# Designing a minibinder against a DUF3168 domain-containing protein

The target is a DUF3168 domain-containing protein.

Target sequence: MQSAKLQLFNYLYEQFQSLGVPVIETKELNQELPYPFIAIQTVNDHISRLTFDSFGGSPSATVHIWSVSDDKGANDELYMQVQNILLNDFSLDGYTLTQPNLTVNEMTVIETNQELLHTVINIEYNAH

Starting binder sequence: MTKKEELLRKIRVLGRKVHMYIGRPDVKEEGDRQNLERIFQEAMGLLAEASRVESDAEVDEVLRRLNAAREELRAAERKVLRHAEERQRRRQ

Backbone model:
């Protein structure tokens, strides 16, 4: 059985690939990708006390969307598709993930030839 | 693709990576944020220098500095992870 952290990464990777954009783990980024693209980081697997005698996890991920800033409608549509995937309860092998807690920050990155939108989404689940 | 064009692409990739690390919520220590921002500014400076290079020797020199910046980013990430672990331990 793989850790909740690894299972969460693989699940999100597969789900985001269905959106028709490039998907990568942030550490593996070594070439430019066409916009928009999604990058995934899994950052922590918090150990939480569920009872006096047991422990659970708080698996989390950071999801990045990189896009050109010109098409607000398309950018919003992709964001909503990502949000819909993240805001679900689901089961992994040996874990049930519930109570998604999502936070979002958008930043504009200005380069010489283009204006980019960098959306950072932090998602944390309660693992049982 | 020319060596110069490939170098420019690699520098932009580093900038994307650093910017993704700056945006993470587990980057809470001011020193860690400042260090990542310094690396981002270094990457932007390399991009400006690389845009002006005219020879393969100049490309190779900028590439060496890019690789050093990549190592700085790896070290910065390890510090962020160490600090996050320390914060979690203190909460227990």

Every structure and binding effect described here is predicted by computation, not measured.

## 1. P25->G

Is the P25->G variant predicted to bind more strongly than the starting design?

No, it is predicted to bind about as well. The binder's loop residue P25 rests against target N122. Glycine only grazes target V43, T62 and N122, but the backbone of binder G23 gains a hydrogen bond to N122, which may offset the lost packing. The starting design remains the current lead.

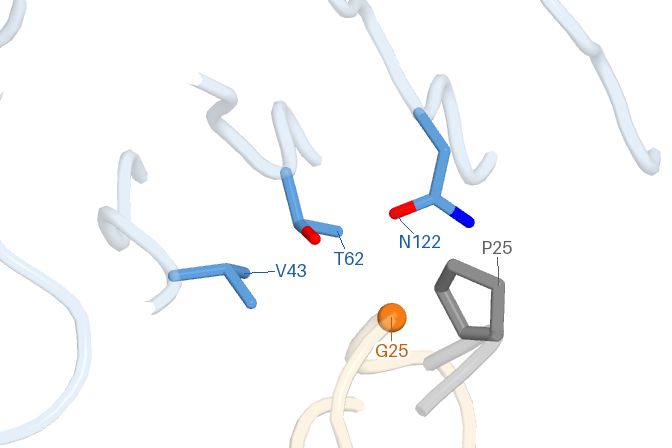
P25->G beside target V43, T62 and N122, with the old side chain in gray, the new residue in orange and the target's residues in blue. The close-ups each come from a single predicted structure, whose polar contacts are dashed; the description keeps to bonds found in a majority of the models.

## 2. V13->N

Does V13->N weaken or strengthen the binder's modelled grip?

It greatly weakens the modelled grip. In binder helix 1, V13 nestles against target L29, N30, Q31 and E32. Asparagine merely brushes L29, N30 and Q31, and binder R12 stops packing against target E32. This spot probably prefers a compact, nonpolar side chain to a polar amide.

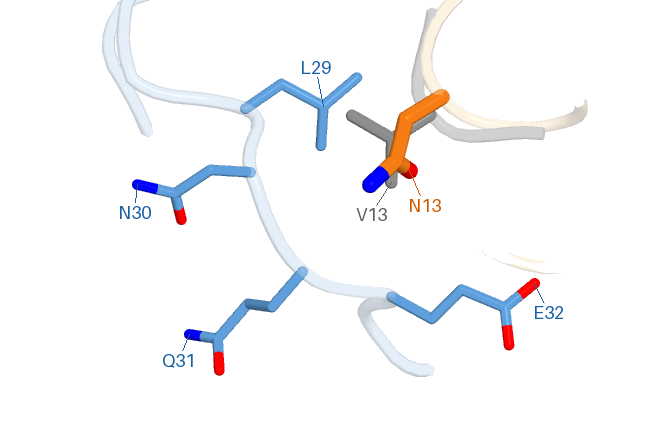
V13->N with target L29, N30, Q31 and E32.

## 3. R9->L

Can you tell whether R9->L improves or worsens predicted binding?

It worsens predicted binding. R9, in binder helix 1, lies against target E32 and forms a salt bridge with it. Leucine meets target Q31 instead, while binder R12 and V13 lose their packing against target E32 and Q31, respectively. A likely cause is that leucine offers the acidic E32 no polar partner.

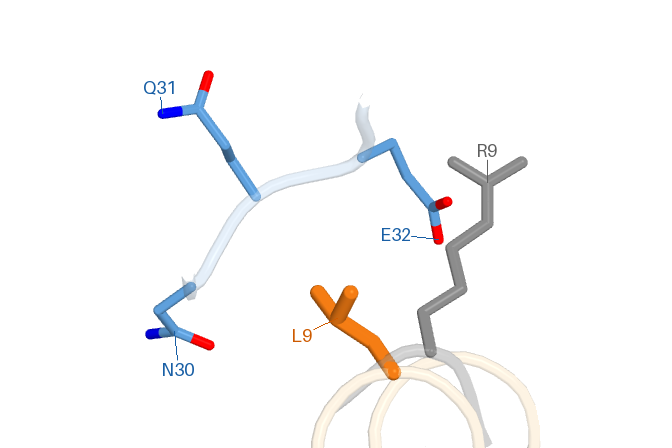
R9->L with target N30, Q31 and E32.

## 4. E77->Y

Does E77->Y raise, lower or preserve computed binding?

It preserves computed binding. Neither glutamate nor tyrosine at this position in binder helix 3 keeps a lasting contact with the target, which probably explains why trading a charge for an aromatic ring matters so little. The swap is not kept.

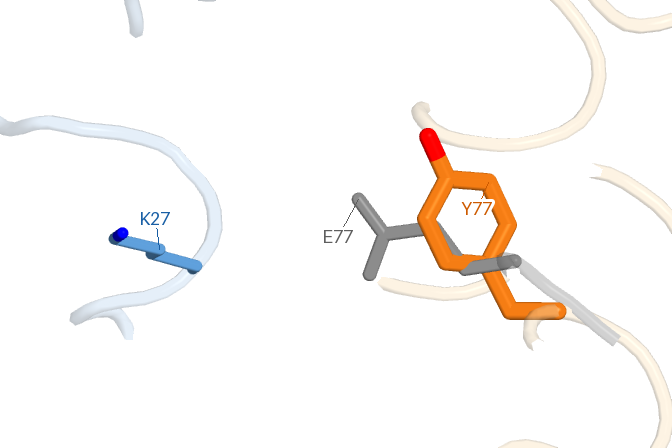
E77->Y with target K27.

## 5. M20->I

Is the M20->I variant expected to gain or lose affinity?

It is expected to lose a great deal. M20, in binder helix 1, fits among target T26, A39, H64, W66 and H118. With isoleucine the binder cannot be placed reliably, so there are no new contacts to compare. Methionine's long, flexible chain may suit this ring-lined site better than a shorter, branched one.

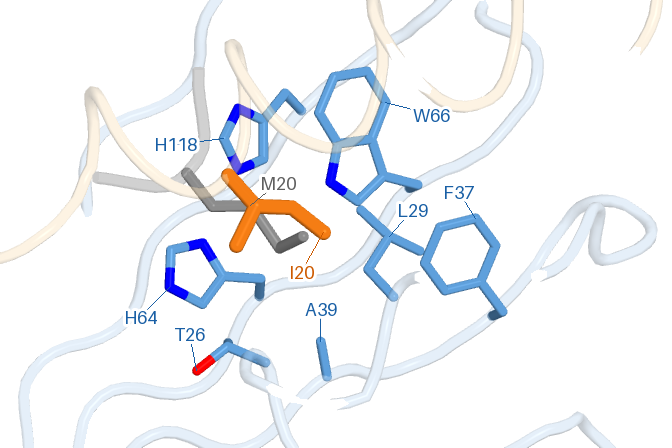
M20->I with target residues including T26, A39, H64, W66 and H118.

## 6. G23->L

Does G23->L make the modelled association less stable?

Yes, the modelled association becomes far less stable. G23, at the end of binder helix 1, lightly touches target M107, V120 and N122. Leucine presses against M107 and V120, but binder K17 loses its hydrogen bond to the backbone of target L29, and binder P25 loses its packing with target N122. The added bulk seems to nudge the helix out of position.

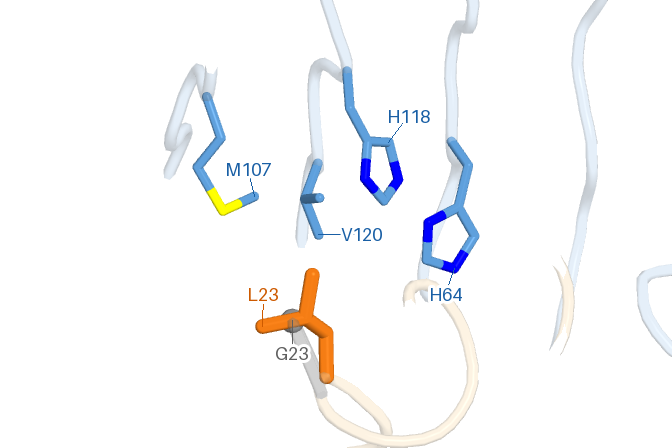
G23->L with target H64, M107, H118 and V120.

## 7. H19->Y/L81->A

Is the H19->Y/L81->A variant predicted to be a stronger binder?

No, it is predicted to be much weaker. H19, in binder helix 1, sits against target W66, M107, V109 and H118 and hydrogen-bonds to H118, whereas L81, in helix 3, only skims target V43. The variant has no dependable bound arrangement. Losing the histidine's contacts is a plausible cause, but the effects of the two swaps cannot be separated.

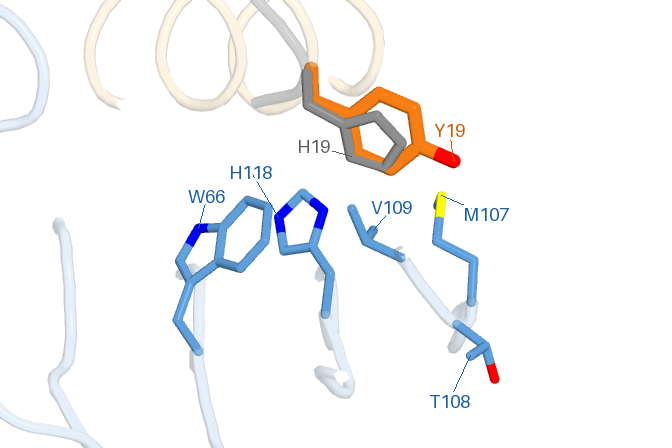
H19->Y with target W66, M107, T108, V109 and H118.

## 8. D26->L

Would you expect D26->L to weaken or strengthen the binder's grip?

Neither, as the predicted grip is essentially unchanged. The binder's loop residue D26 grazes target V43 and N44, and leucine is similarly loose beside target N44 and I47. Binder E85 gains packing and a hydrogen bond with target H46, and binder Q88 hydrogen-bonds to the backbone of target L50, without evident benefit. The starting design is still the current lead.

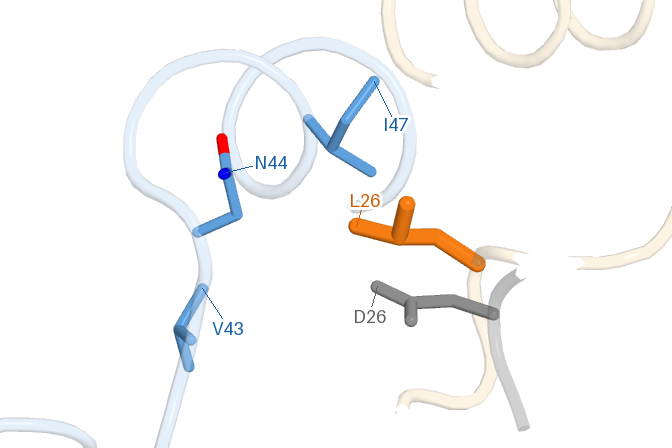
D26->L with target V43, N44 and I47.

## 9. Y21->D

Can you tell whether Y21->D improves or worsens computed binding?

It improves computed binding. Y21, in binder helix 1, makes only glancing contact with target T26 and Q41, and aspartate has no persistent target contact at all. The aromatic ring appears dispensable, but the contacts do not explain the gain. This variant becomes the current lead.

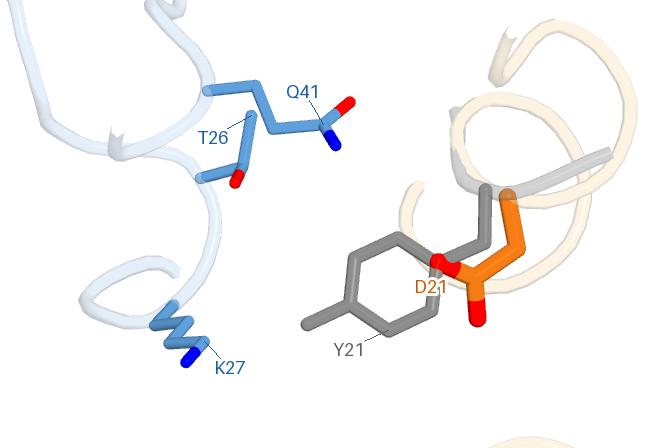
Y21->D with target T26, K27 and Q41.

## 10. H19->Q

Does H19->Q raise, lower or preserve predicted binding?

It lowers predicted binding sharply. Glutamine in binder helix 1 still meets target W66, but gives up the histidine's packing with target M107, V109 and H118 and its hydrogen bond to H118. Binder V13 also loses packing with target E32, as does binder M20 with H118. A polar amide apparently cannot stand in for the flat histidine ring.

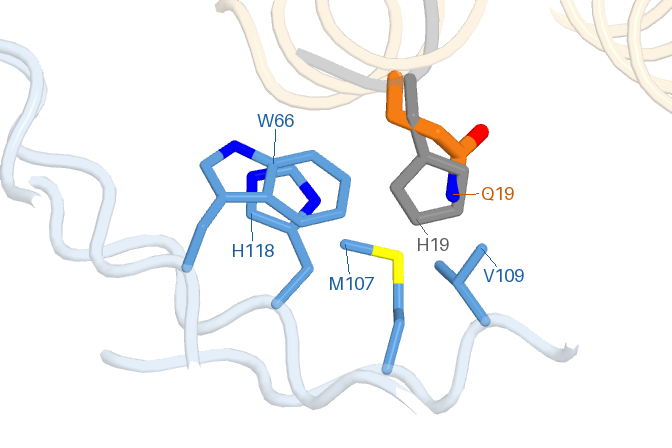
H19->Q with target W66, M107, V109 and H118.

## 11. M20->Y

Does the M20->Y variant gain or lose predicted affinity?

It suffers a large loss of predicted affinity. In the current lead, M20 reaches from helix 1 to target T26, H64, W66 and H118. With tyrosine, no trustworthy placement of the binder emerges. Although the site has aromatic neighbors to offer, a broad, rigid ring may simply not fit.

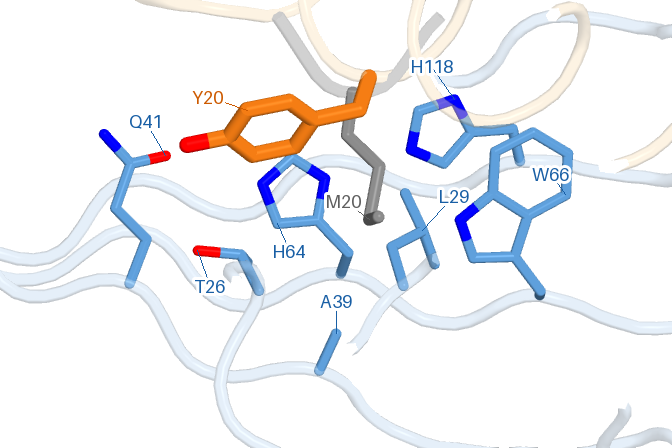
M20->Y with target residues including T26, H64, W66 and H118.

## 12. G15->I

Does G15->I make the computed association less stable?

No, the computed association becomes more stable. G15, in binder helix 1, has no lasting target contact, while isoleucine brushes target V109 and E111. Binder M44 gains packing against V109, though binder R16 loses it against target L29. Isoleucine may fill space at the edge of the interface and steady the helix better than flexible glycine. The swap joins Y21->D in the current lead.

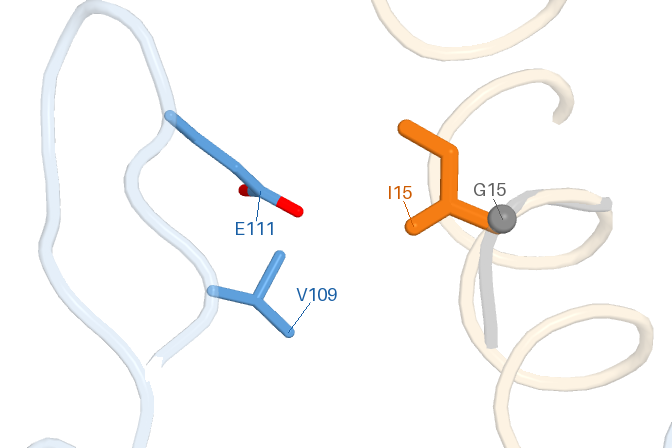
G15->I with target V109 and E111.

## 13. H19->D

Is the H19->D variant expected to be a stronger binder?

No, it is expected to be weaker. Aspartate at this helix 1 position keeps the binder's contacts with target W66, M107 and H118, including the hydrogen bond to H118, but no longer lies against V109. Its smaller size, and the cost of placing a charge among largely nonpolar neighbors, may account for the decline.

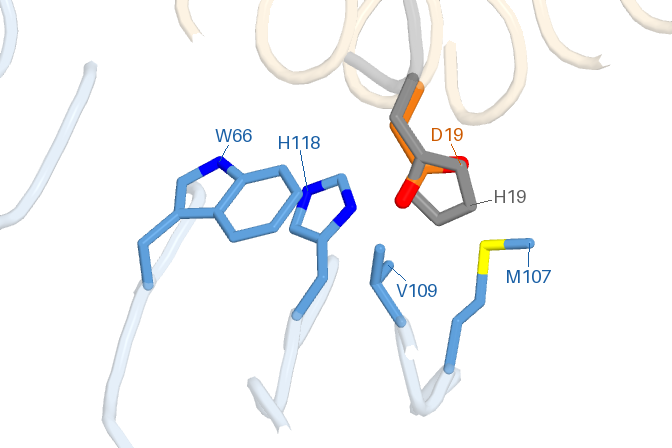
H19->D with target W66, M107, V109 and H118.

## 14. R9->S/P25->G

Does R9->S/P25->G weaken or strengthen the modelled grip?

It strengthens the modelled grip. In binder helix 1, S9 replaces arginine's salt bridge to target E32 with a hydrogen bond and close packing. In the binder's loop, G25 trades proline's contact with target V43 for backbone hydrogen bonds to target T62 and N122. Binder D21 and the G23 backbone also gain hydrogen bonds to target Q41 and N122, respectively, and binder D26 settles against V43.

Glycine may let the loop lie closer while serine keeps E32 partnered. P25->G alone is neutral in the starting design, however, and R9->S is not tried alone, so neither can take the credit. Both enter the current lead.

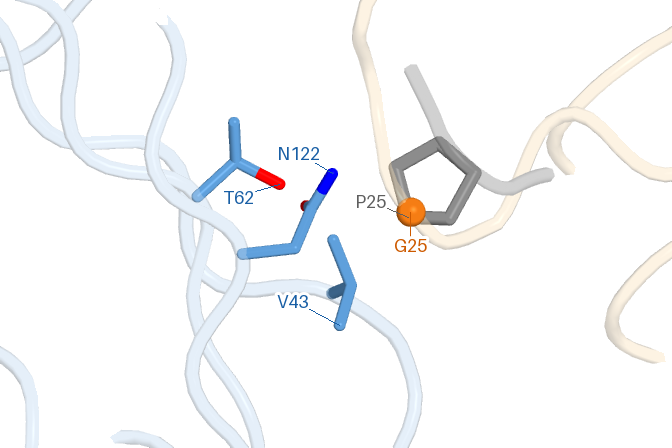
P25->G with target V43, T62 and N122.

## 15. R16->F

Can you tell whether R16->F improves or worsens predicted binding?

It worsens predicted binding severely. R16, in binder helix 1, hydrogen-bonds to target Y35, leans on W66 and forms a salt bridge with E111. Phenylalanine contacts target L29, Y35, F37, W66 and L116 but can make neither polar link. Binder V13 also loses packing with target E32, and binder G25 its hydrogen bond to target T62. Broader nonpolar contact seems a poor substitute for arginine's specific pairings.

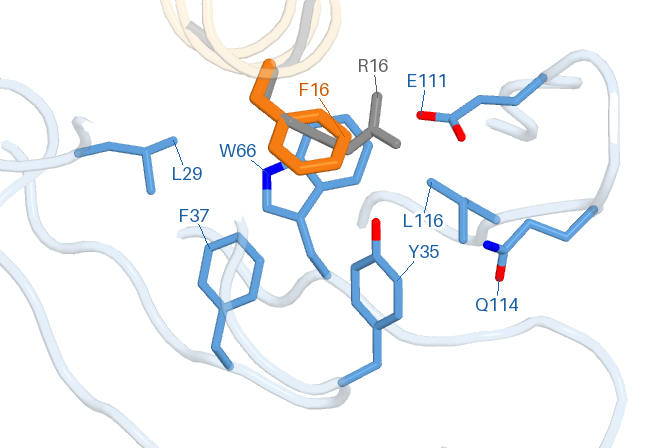
R16->F with target residues including L29, Y35, F37, W66, E111 and L116.

## 16. R24->A

Does R24->A raise, lower or preserve computed binding?

It preserves computed binding. The binder's loop residue R24 lies along target Q41, whereas alanine only skims target Q41, T62 and N122. Binder D26 and L81 gain contact with target N44, including a hydrogen bond from D26, while binder Q88 loses its packing with target H46. These shifts may cancel out, and the swap is not kept.

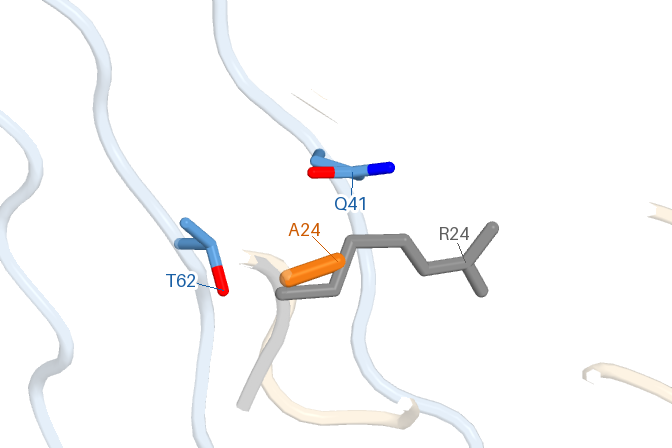
R24->A with target Q41 and T62.

## 17. M20->L

Is the M20->L variant predicted to gain or lose affinity?

Its predicted affinity falls steeply. Leucine in binder helix 1 retains contact with target T26 and H64 but misses A39, W66 and H118. The hydrogen bonds from binder D21 to target Q41, and from the binder's G23 and G25 backbone to target N122, also vanish. As with isoleucine and tyrosine, shape seems to matter here beyond hydrophobicity.

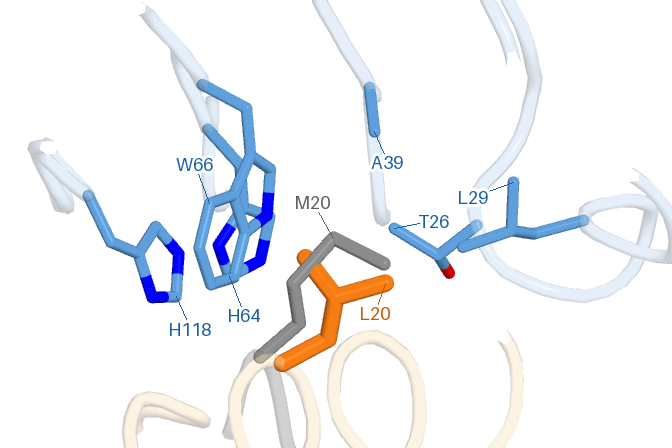
M20->L with target T26, L29, A39, H64, W66 and H118.

## What the target wants from a binder

The best design is variant 14, which carries R9->S/G15->I/Y21->D/P25->G and is predicted to bind far better than the starting design.

Final binder sequence: MTKKEELLSKIRVLIRKVHMDIGRGDVKEEGDRQNLERIFQEAMGLLAEASRVESDAEVDEVLRRLNAAREELRAAERKVLRHAEERQRRRQ

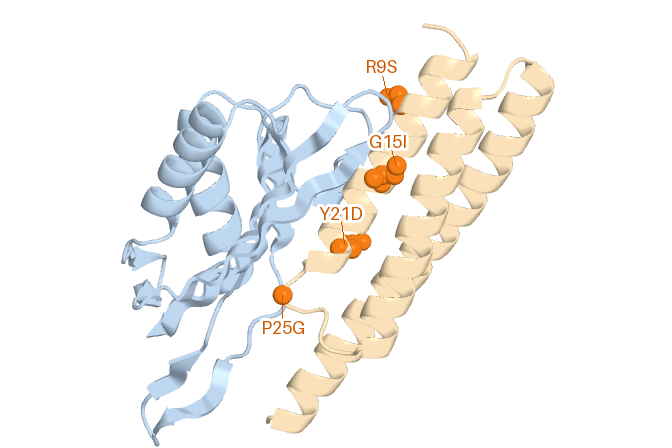
The whole final complex, with the target in pale blue, the binder in pale orange and the side chains that differ from the start as orange spheres.

The predictions favor an interface carried by binder helix 1. They call for a compact, nonpolar V13 against the target's L29 to E32 loop, and for R16 pairing with target Y35 and E111. They also favor the ring of binder H19 against target W66, M107, V109 and H118, and the flexible, unbranched M20 among target T26, A39, H64, W66 and H118.

Around this core, the predictions favor a polar partner for target E32 at binder position 9, isoleucine over glycine at 15, and aspartate over tyrosine at 21. Glycine suits position 23 and, in combination with S9, position 25, where the binder's backbone hydrogen-bonds to target T62 and N122. Binder positions 24, 26 and 77 tolerate the swaps tried.

In the binder, the predictions argue against leucine at 9 or 23, asparagine at 13, phenylalanine at 16, replacing H19, and branched or aromatic side chains at 20. Extra nonpolar contact is not expected to help when it displaces the hydrogen bonds and salt bridges that appear to position the helix.